# An antibody Fv against a Vibrio dehydratase, one variant at a time

Our starting design is an antibody Fv that sits across several strands of 3-hydroxyacyl-ACP dehydratase from Vibrio taketomensis.

Here is the target: MIRQLPLVTQVTRDEQICTLSMLIQPTLKYFRGHFDEFPILPGVVQLDWALHYAQDVFEQSFELCGMEVVKYQCPISPNTELLLELVWYRELNKLSFRYFDSQVSYSQGKVKLK

And here is the starting design: VH: QVQLQQSRAELARPGASVKMSCKASGYSFSLYEMQWVKQRPGQALEWIGYIFAARNTIKNNQKFKDKATLTADKSSSTAYMQLSSLTSDDSAVYYCARVGFRDDYWGQGTTLTVSS VL: DIVLTQSPAILSVTPGDSVSLSCRASQSVRNYLHWYQQRSHESPRLLITYASYSASGIPSRFSGNGSGTDFTLNINSVETEDFGMYFCQQVSRVPYTFGGGTKLEIK

Nothing here is measured in a lab: structures and outcomes alike are computed predictions. Numbering is sequential along each chain, and I label binder residues VH or VL.

The VH loops follow the target strand from T9 to T12 and reach across to target T19, S21, E81, L83 and E85. VL sits around target R13 and extends toward target V57 and E59. Each variant is made from, and compared with, the best design so far, which I call the parent.

## 1. VH Y32R

VH Y32R, in CDR-H1, is predicted to strongly disfavor binding. The tyrosine hydrogen-bonds to target T9 and rests against target T9, Q10 and S21. With arginine, the Fv has no reliable placement. A flexible, charged chain is probably a poor substitute for a flat ring on this uncharged patch. We keep the parent.

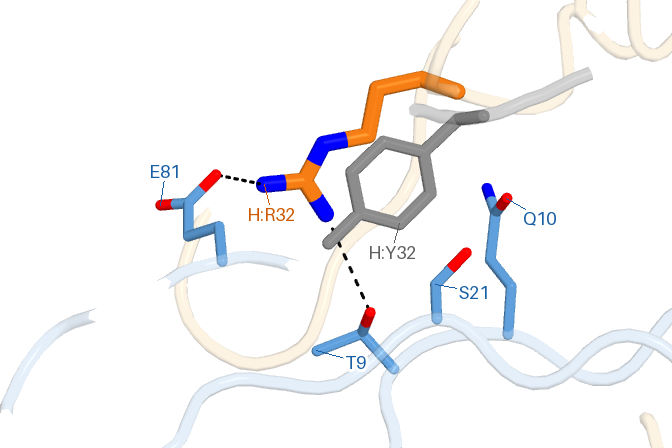
VH Y32R with target T9, Q10, S21 and E81, showing the old side chain in gray, the new one in orange and the target in blue. The close-ups each come from a single predicted structure, whose polar contacts are dashed; the text counts only contacts that most of the models share.

## 2. VH Y32H/R98L/F101Y

Following VH Y32H/R98L/F101Y, the Fv is expected to bind far less tightly. Besides the CDR-H1 tyrosine, this changes two CDR-H3 residues: VH R98, which grazes target Q10, and VH F101, which lies against target T9 and pairs with its backbone. The new pose is too uncertain to read. Losing the tyrosine may contribute, but we cannot divide the blame, and the parent stays.

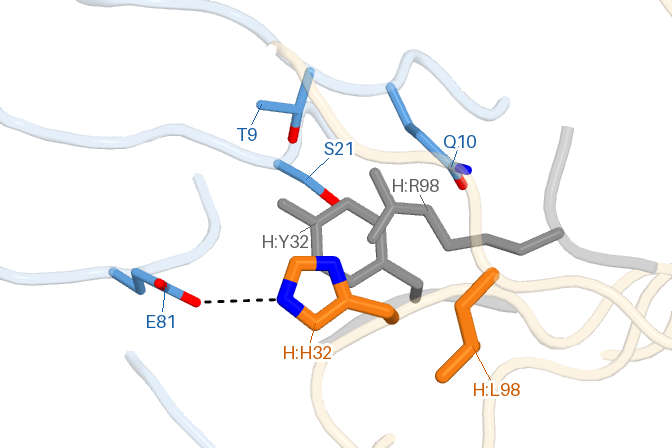
VH Y32H/R98L with target T9, Q10, S21 and E81.

## 3. VL Y96W

Modeling suggests that, upon VL Y96W, the Fv loses affinity. This CDR-L3 tyrosine hydrogen-bonds to the backbone of target R13. Tryptophan is larger and holds its donor in a different place, which may fit this parent poorly, though there is no dependable pose to check. We keep tyrosine.

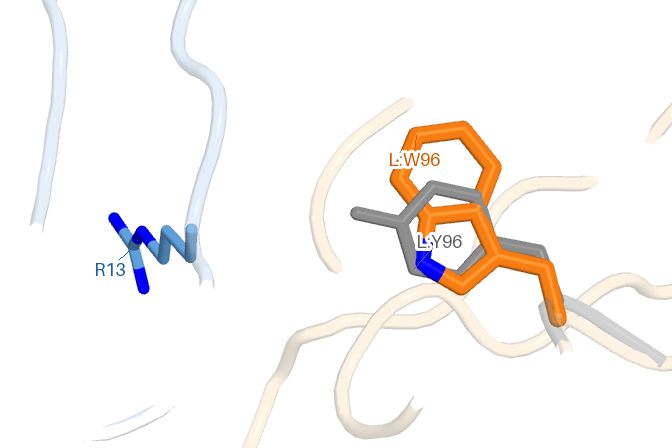
VL Y96W beside target R13.

## 4. VL N31K

VL N31K, in CDR-L1, is predicted to favor binding. The asparagine has no consistent partner, whereas lysine forms a salt bridge with target D56. A longer, positive side chain plausibly suits this acidic edge, which also carries target E59. The gain comes even though VL R30 now approaches the like-charged target R90. This variant becomes the parent.

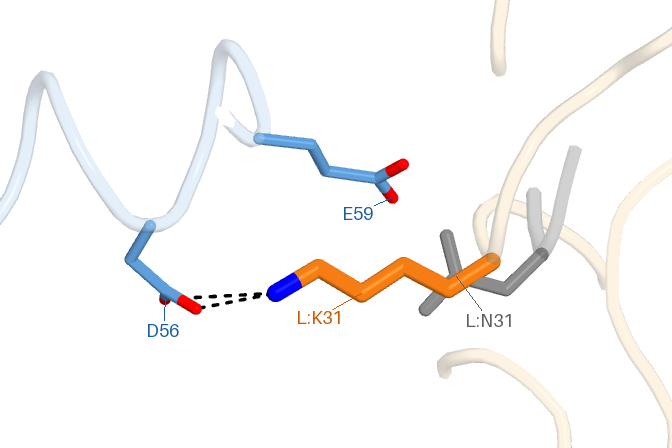
VL N31K with target D56 and E59.

## 5. VH G100F

After VH G100F, we expect much weaker binding. This CDR-H3 glycine only brushes target T9 and Q10, but its neighbors, VH V99 and F101, both hydrogen-bond to that strand through their backbones. Phenylalanine leaves no trustworthy pose. My inference is that the loop needs glycine's small size or backbone freedom, and glycine stays.

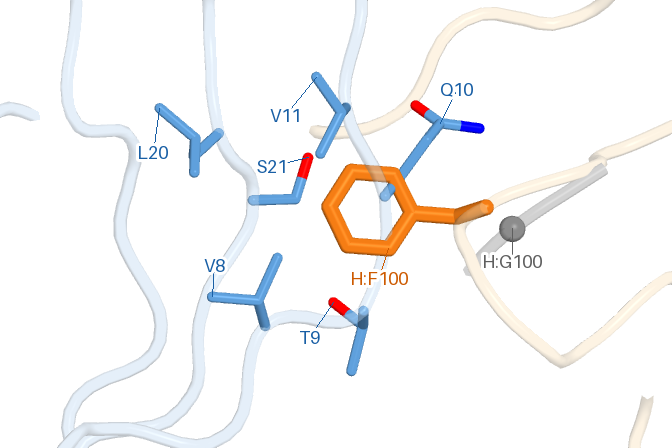
VH G100F laid onto the parent's pose, with target V8 through V11, L20 and S21.

## 6. VH Y32V

With VH Y32V, the modeled Fv loses a great deal of affinity. Again we give up the tyrosine's hydrogen bond to target T9 and its packing, and again the Fv cannot be placed with confidence. Valine is short and has no hydroxyl, so hydrophobicity alone seems insufficient here. The parent is unchanged.

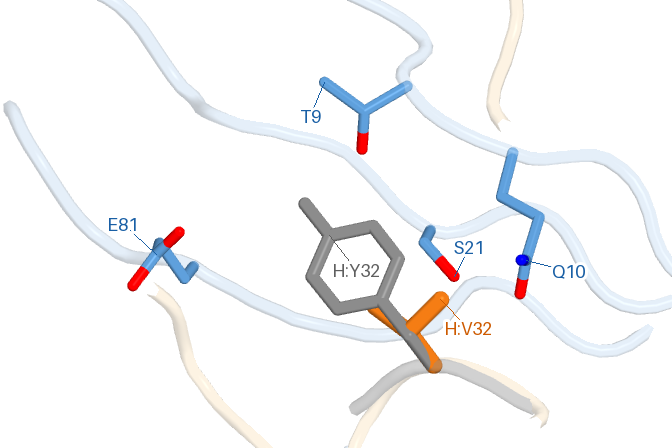
VH Y32V laid onto the parent's pose, with target T9, Q10, S21 and E81.

## 7. VL S92N

VL S92N, in CDR-L3, is predicted to strongly favor binding. Serine scarcely reaches target R13 and E15. Asparagine hydrogen-bonds to the former, and its backbone pairs with that of the latter. Nearby, VL R93 settles against target E15, while VL K31 adds contacts with target E59 and the backbone of target D56.

The longer amide appears to anchor the loop where the target strand ends, outweighing a lost salt bridge between VH K59 and target D14. We carry it forward.

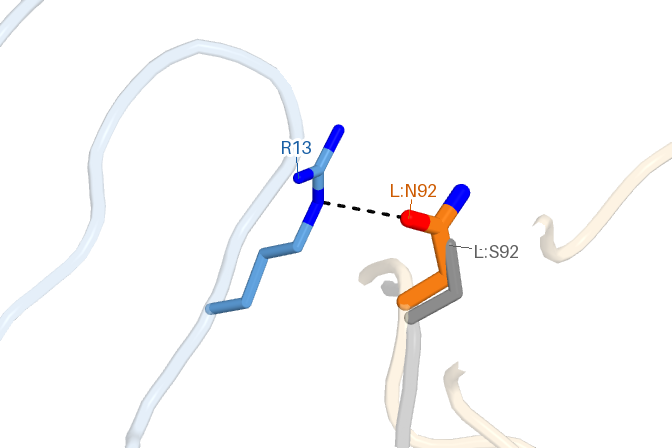
VL S92N beside target R13.

## 8. VH R55N/G100R

Following VH R55N/G100R, the Fv is expected to bind far less tightly. In CDR-H2, VH R55 forms a salt bridge with target E85, hydrogen-bonds to target T19 and lies against target T19 and F100. Asparagine lacks that charge and reach, and no credible pose emerges. But replacing the glycine could explain the loss by itself. Neither mutation is kept.

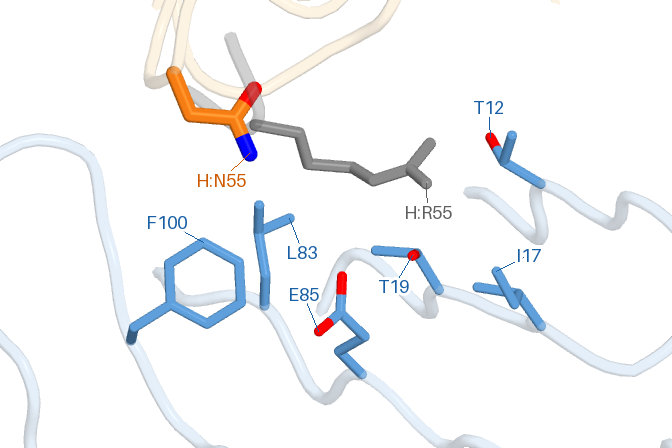
VH R55N laid onto the parent's pose, with target residues including T19, E85 and F100.

## 9. VL Y32F/V94T

Modeling suggests that, upon VL Y32F/V94T, the Fv gains affinity. In CDR-L1, phenylalanine still packs against target R13 and V57 but gives up the tyrosine's hydrogen bonds to them. In CDR-L3, threonine keeps valine's shape and contacts while adding a hydrogen bond to target D14. VH K59 regains its salt bridge to that aspartate, although VL K31 loses its bonds to target D56.

A hydroxyl facing a carboxylate is an attractive explanation, but neither mutation is tested alone. Both enter the parent.

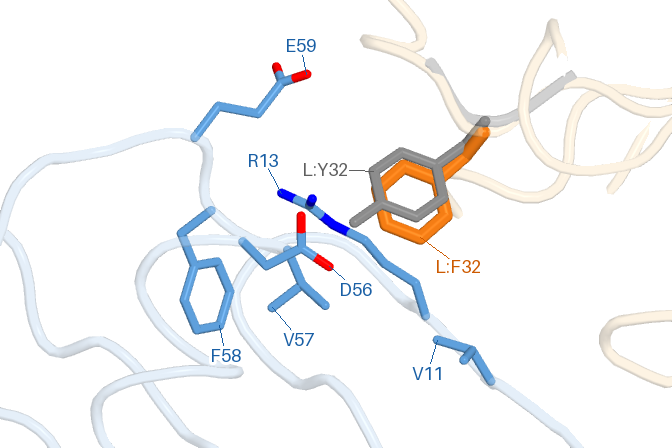
VL Y32F with target V11, R13 and D56 through E59.

## 10. VH G100S

VH G100S is predicted to strongly disfavor binding. Serine only grazes target T9, so the local contacts explain little. VH picks up some contacts elsewhere, while VL N92 and R93 lose their hold on target E15. Perhaps even a small side chain here shifts how the whole Fv sits. We keep glycine.

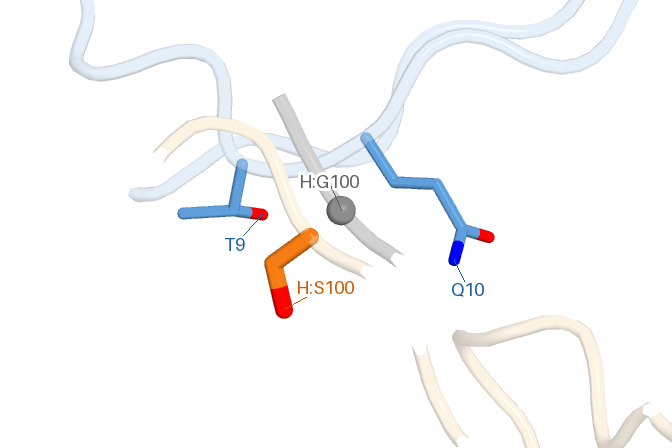
VH G100S with target T9 and Q10.

## 11. VH S30A/E33D and VL R30G

Following VH S30A/E33D and VL R30G, the Fv is expected to bind more tightly. VH A30, like the serine before it, just brushes target S102. VH D33 keeps the backbone bond to target Q10 and adds hydrogen bonds to target Q10 and T12, suggesting that the shorter acid fits well.

VL G30 gives up a salt bridge with target E59 but removes a positive charge from beside target R13 and R90. Either the new bonds or the reduced repulsion could account for the gain. All three mutations go forward.

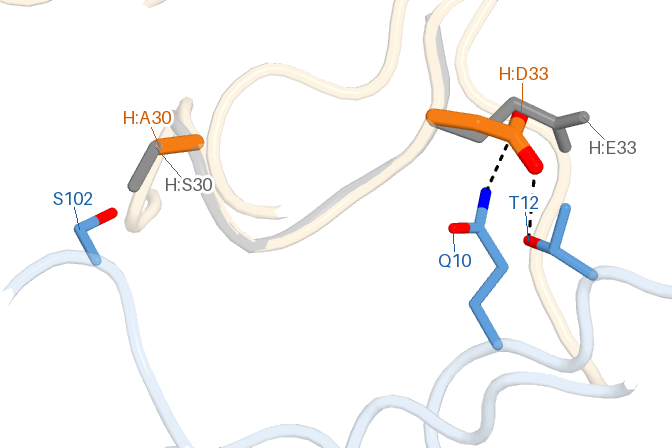
VH S30A/E33D with target Q10, T12 and S102.

## 12. VH D33H and VL R93T

Modeling suggests that, with VH D33H and VL R93T, the Fv roughly retains its affinity. Histidine keeps the backbone bond to target Q10 and the hydrogen bond to target T12, trading the other bond to Q10 for packing against target T19. Threonine still touches target E15, without arginine's salt bridge, and CDR-H2 loses some contacts. The mutations may each be mild, or they may cancel. The parent stays.

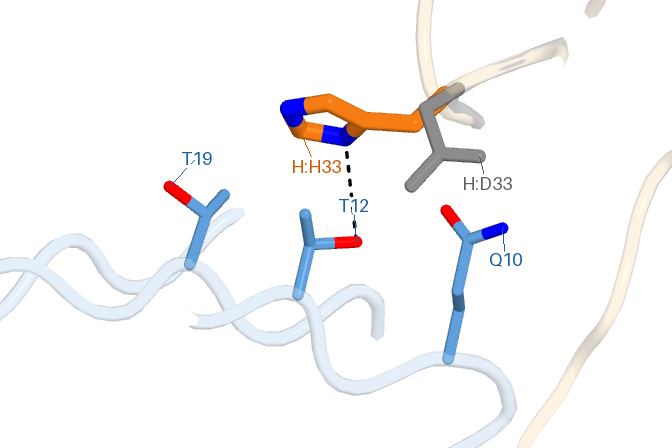
VH D33H with target Q10, T12 and T19.

## 13. VL T94Y

VL T94Y is predicted to weigh heavily against binding. The backbone bond and packing with target D14 survive, but threonine's side-chain hydrogen bond goes, as does the salt bridge from VH K59. Some VH packing against target T12 and T19 also disappears. Tyrosine's hydroxyl probably sits too far out, and its ring may disturb the neighboring VH loop. We keep threonine.

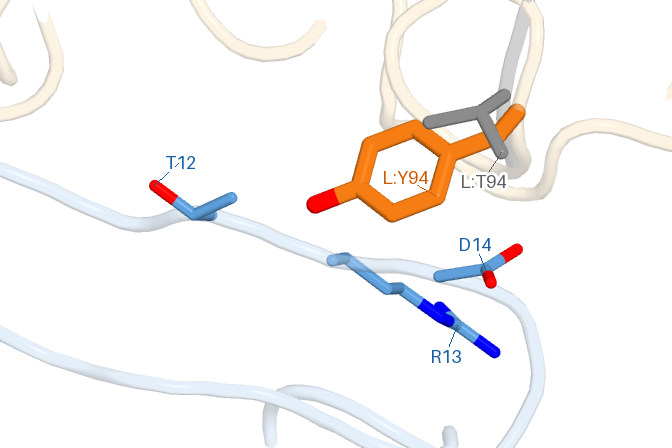
VL T94Y with target T12, R13 and D14.

## 14. VL R93E/T94F

After VL R93E/T94F, we expect much weaker binding. Glutamate turns the salt bridge with target E15 into a meeting of like charges, and phenylalanine has no hydroxyl for target D14. VH F52 also loses contact with target T12 and T19. Both mutations look ill suited to this acidic turn, though their shares are unknown, and neither is kept.

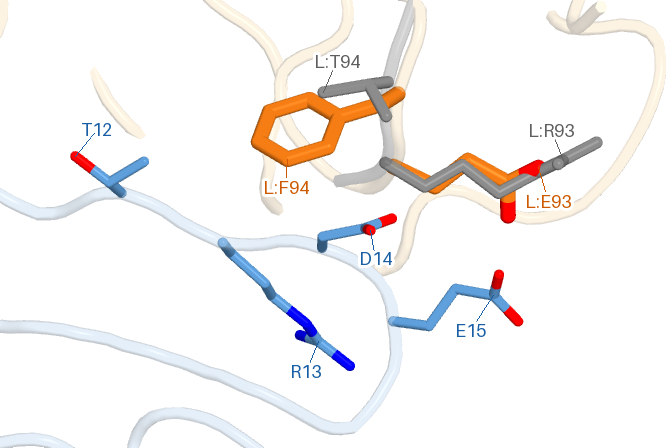
VL R93E/T94F with target T12 through E15.

## 15. VH F101I and VL Y96W

With VH F101I and VL Y96W, the modeled affinity is about the same. Isoleucine preserves the backbone pairing with target T9 and nestles against target V8, T9 and V11. Tryptophan keeps the bond to the backbone of target R13 and adds packing against target T12.

Remember that VL Y96W alone was unfavorable in an earlier parent. The isoleucine may compensate, or the intervening mutations may accommodate the larger ring. We stay with the parent.

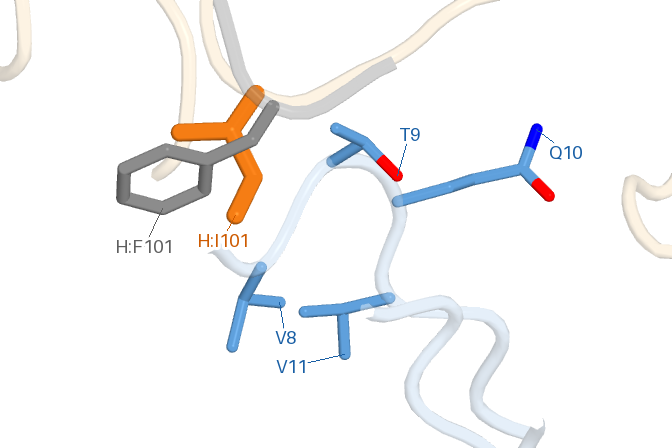
VH F101I with target V8 through V11.

## 16. VH Y32R/G100P

VH Y32R/G100P is predicted to strongly disfavor binding. Arginine hydrogen-bonds to target Q10 and the backbone of target T9, but lacks the tyrosine's packing against target S21. Proline makes no lasting contact and restricts a backbone that glycine left free. Packing elsewhere shifts away from target T12 toward target V8 and Q10. Both positions are sensitive on their own, so either could be responsible, and the parent stands.

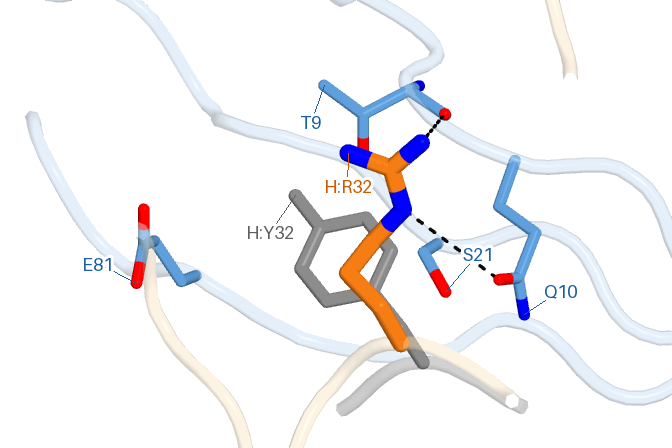
VH Y32R with target T9, Q10, S21 and E81.

## What this target wants from a binder

The best design is variant 11, which carries VH S30A/E33D and VL R30G/N31K/Y32F/S92N/V94T. It is predicted to bind far better than the start, with a confidently modeled interface.

Here is its sequence: VH: QVQLQQSRAELARPGASVKMSCKASGYSFALYDMQWVKQRPGQALEWIGYIFAARNTIKNNQKFKDKATLTADKSSSTAYMQLSSLTSDDSAVYYCARVGFRDDYWGQGTTLTVSS VL: DIVLTQSPAILSVTPGDSVSLSCRASQSVGKFLHWYQQRSHESPRLLITYASYSASGIPSRFSGNGSGTDFTLNINSVETEDFGMYFCQQVNRTPYTFGGGTKLEIK

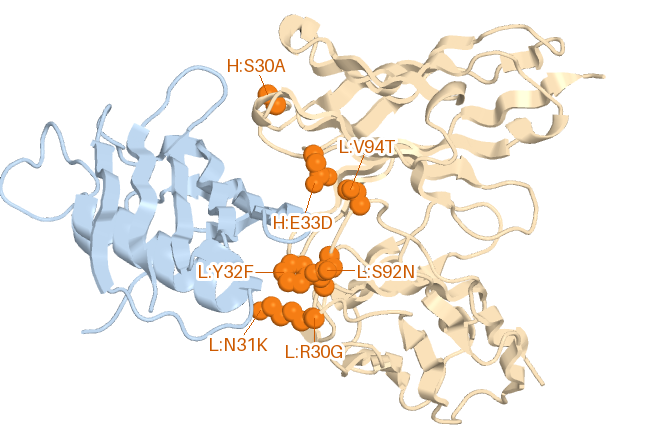
The final complex, with the target in pale blue, the Fv in pale orange and side chains that differ from the start as orange spheres.

The predictions favor a binder that follows target T9 through E15 with backbone hydrogen bonds, here from VH 33, 99 and 101 and VL 92 and 94. They favor tyrosine at VH 32 and glycine at VH 100, since every variant replacing either fares much worse. VH 33 and 101 seem more tolerant, at least in combination with other mutations. Beside that strand, the hydrophobic VH L31 and F52 cover target L83, and VH R55 pairs with target E85.

On VL, the clearest predicted gains come from asparagine at 92, facing target R13, and lysine at 31, facing target D56. The best design also has a compact hydroxyl side chain at VL 94 for target D14, an aromatic ring at VL 32 and no charge at VL 30, though those mutations arrive alongside others. The predictions argue against aromatic bulk at VL 94 and, less certainly, against an acid at VL 93 next to target E15.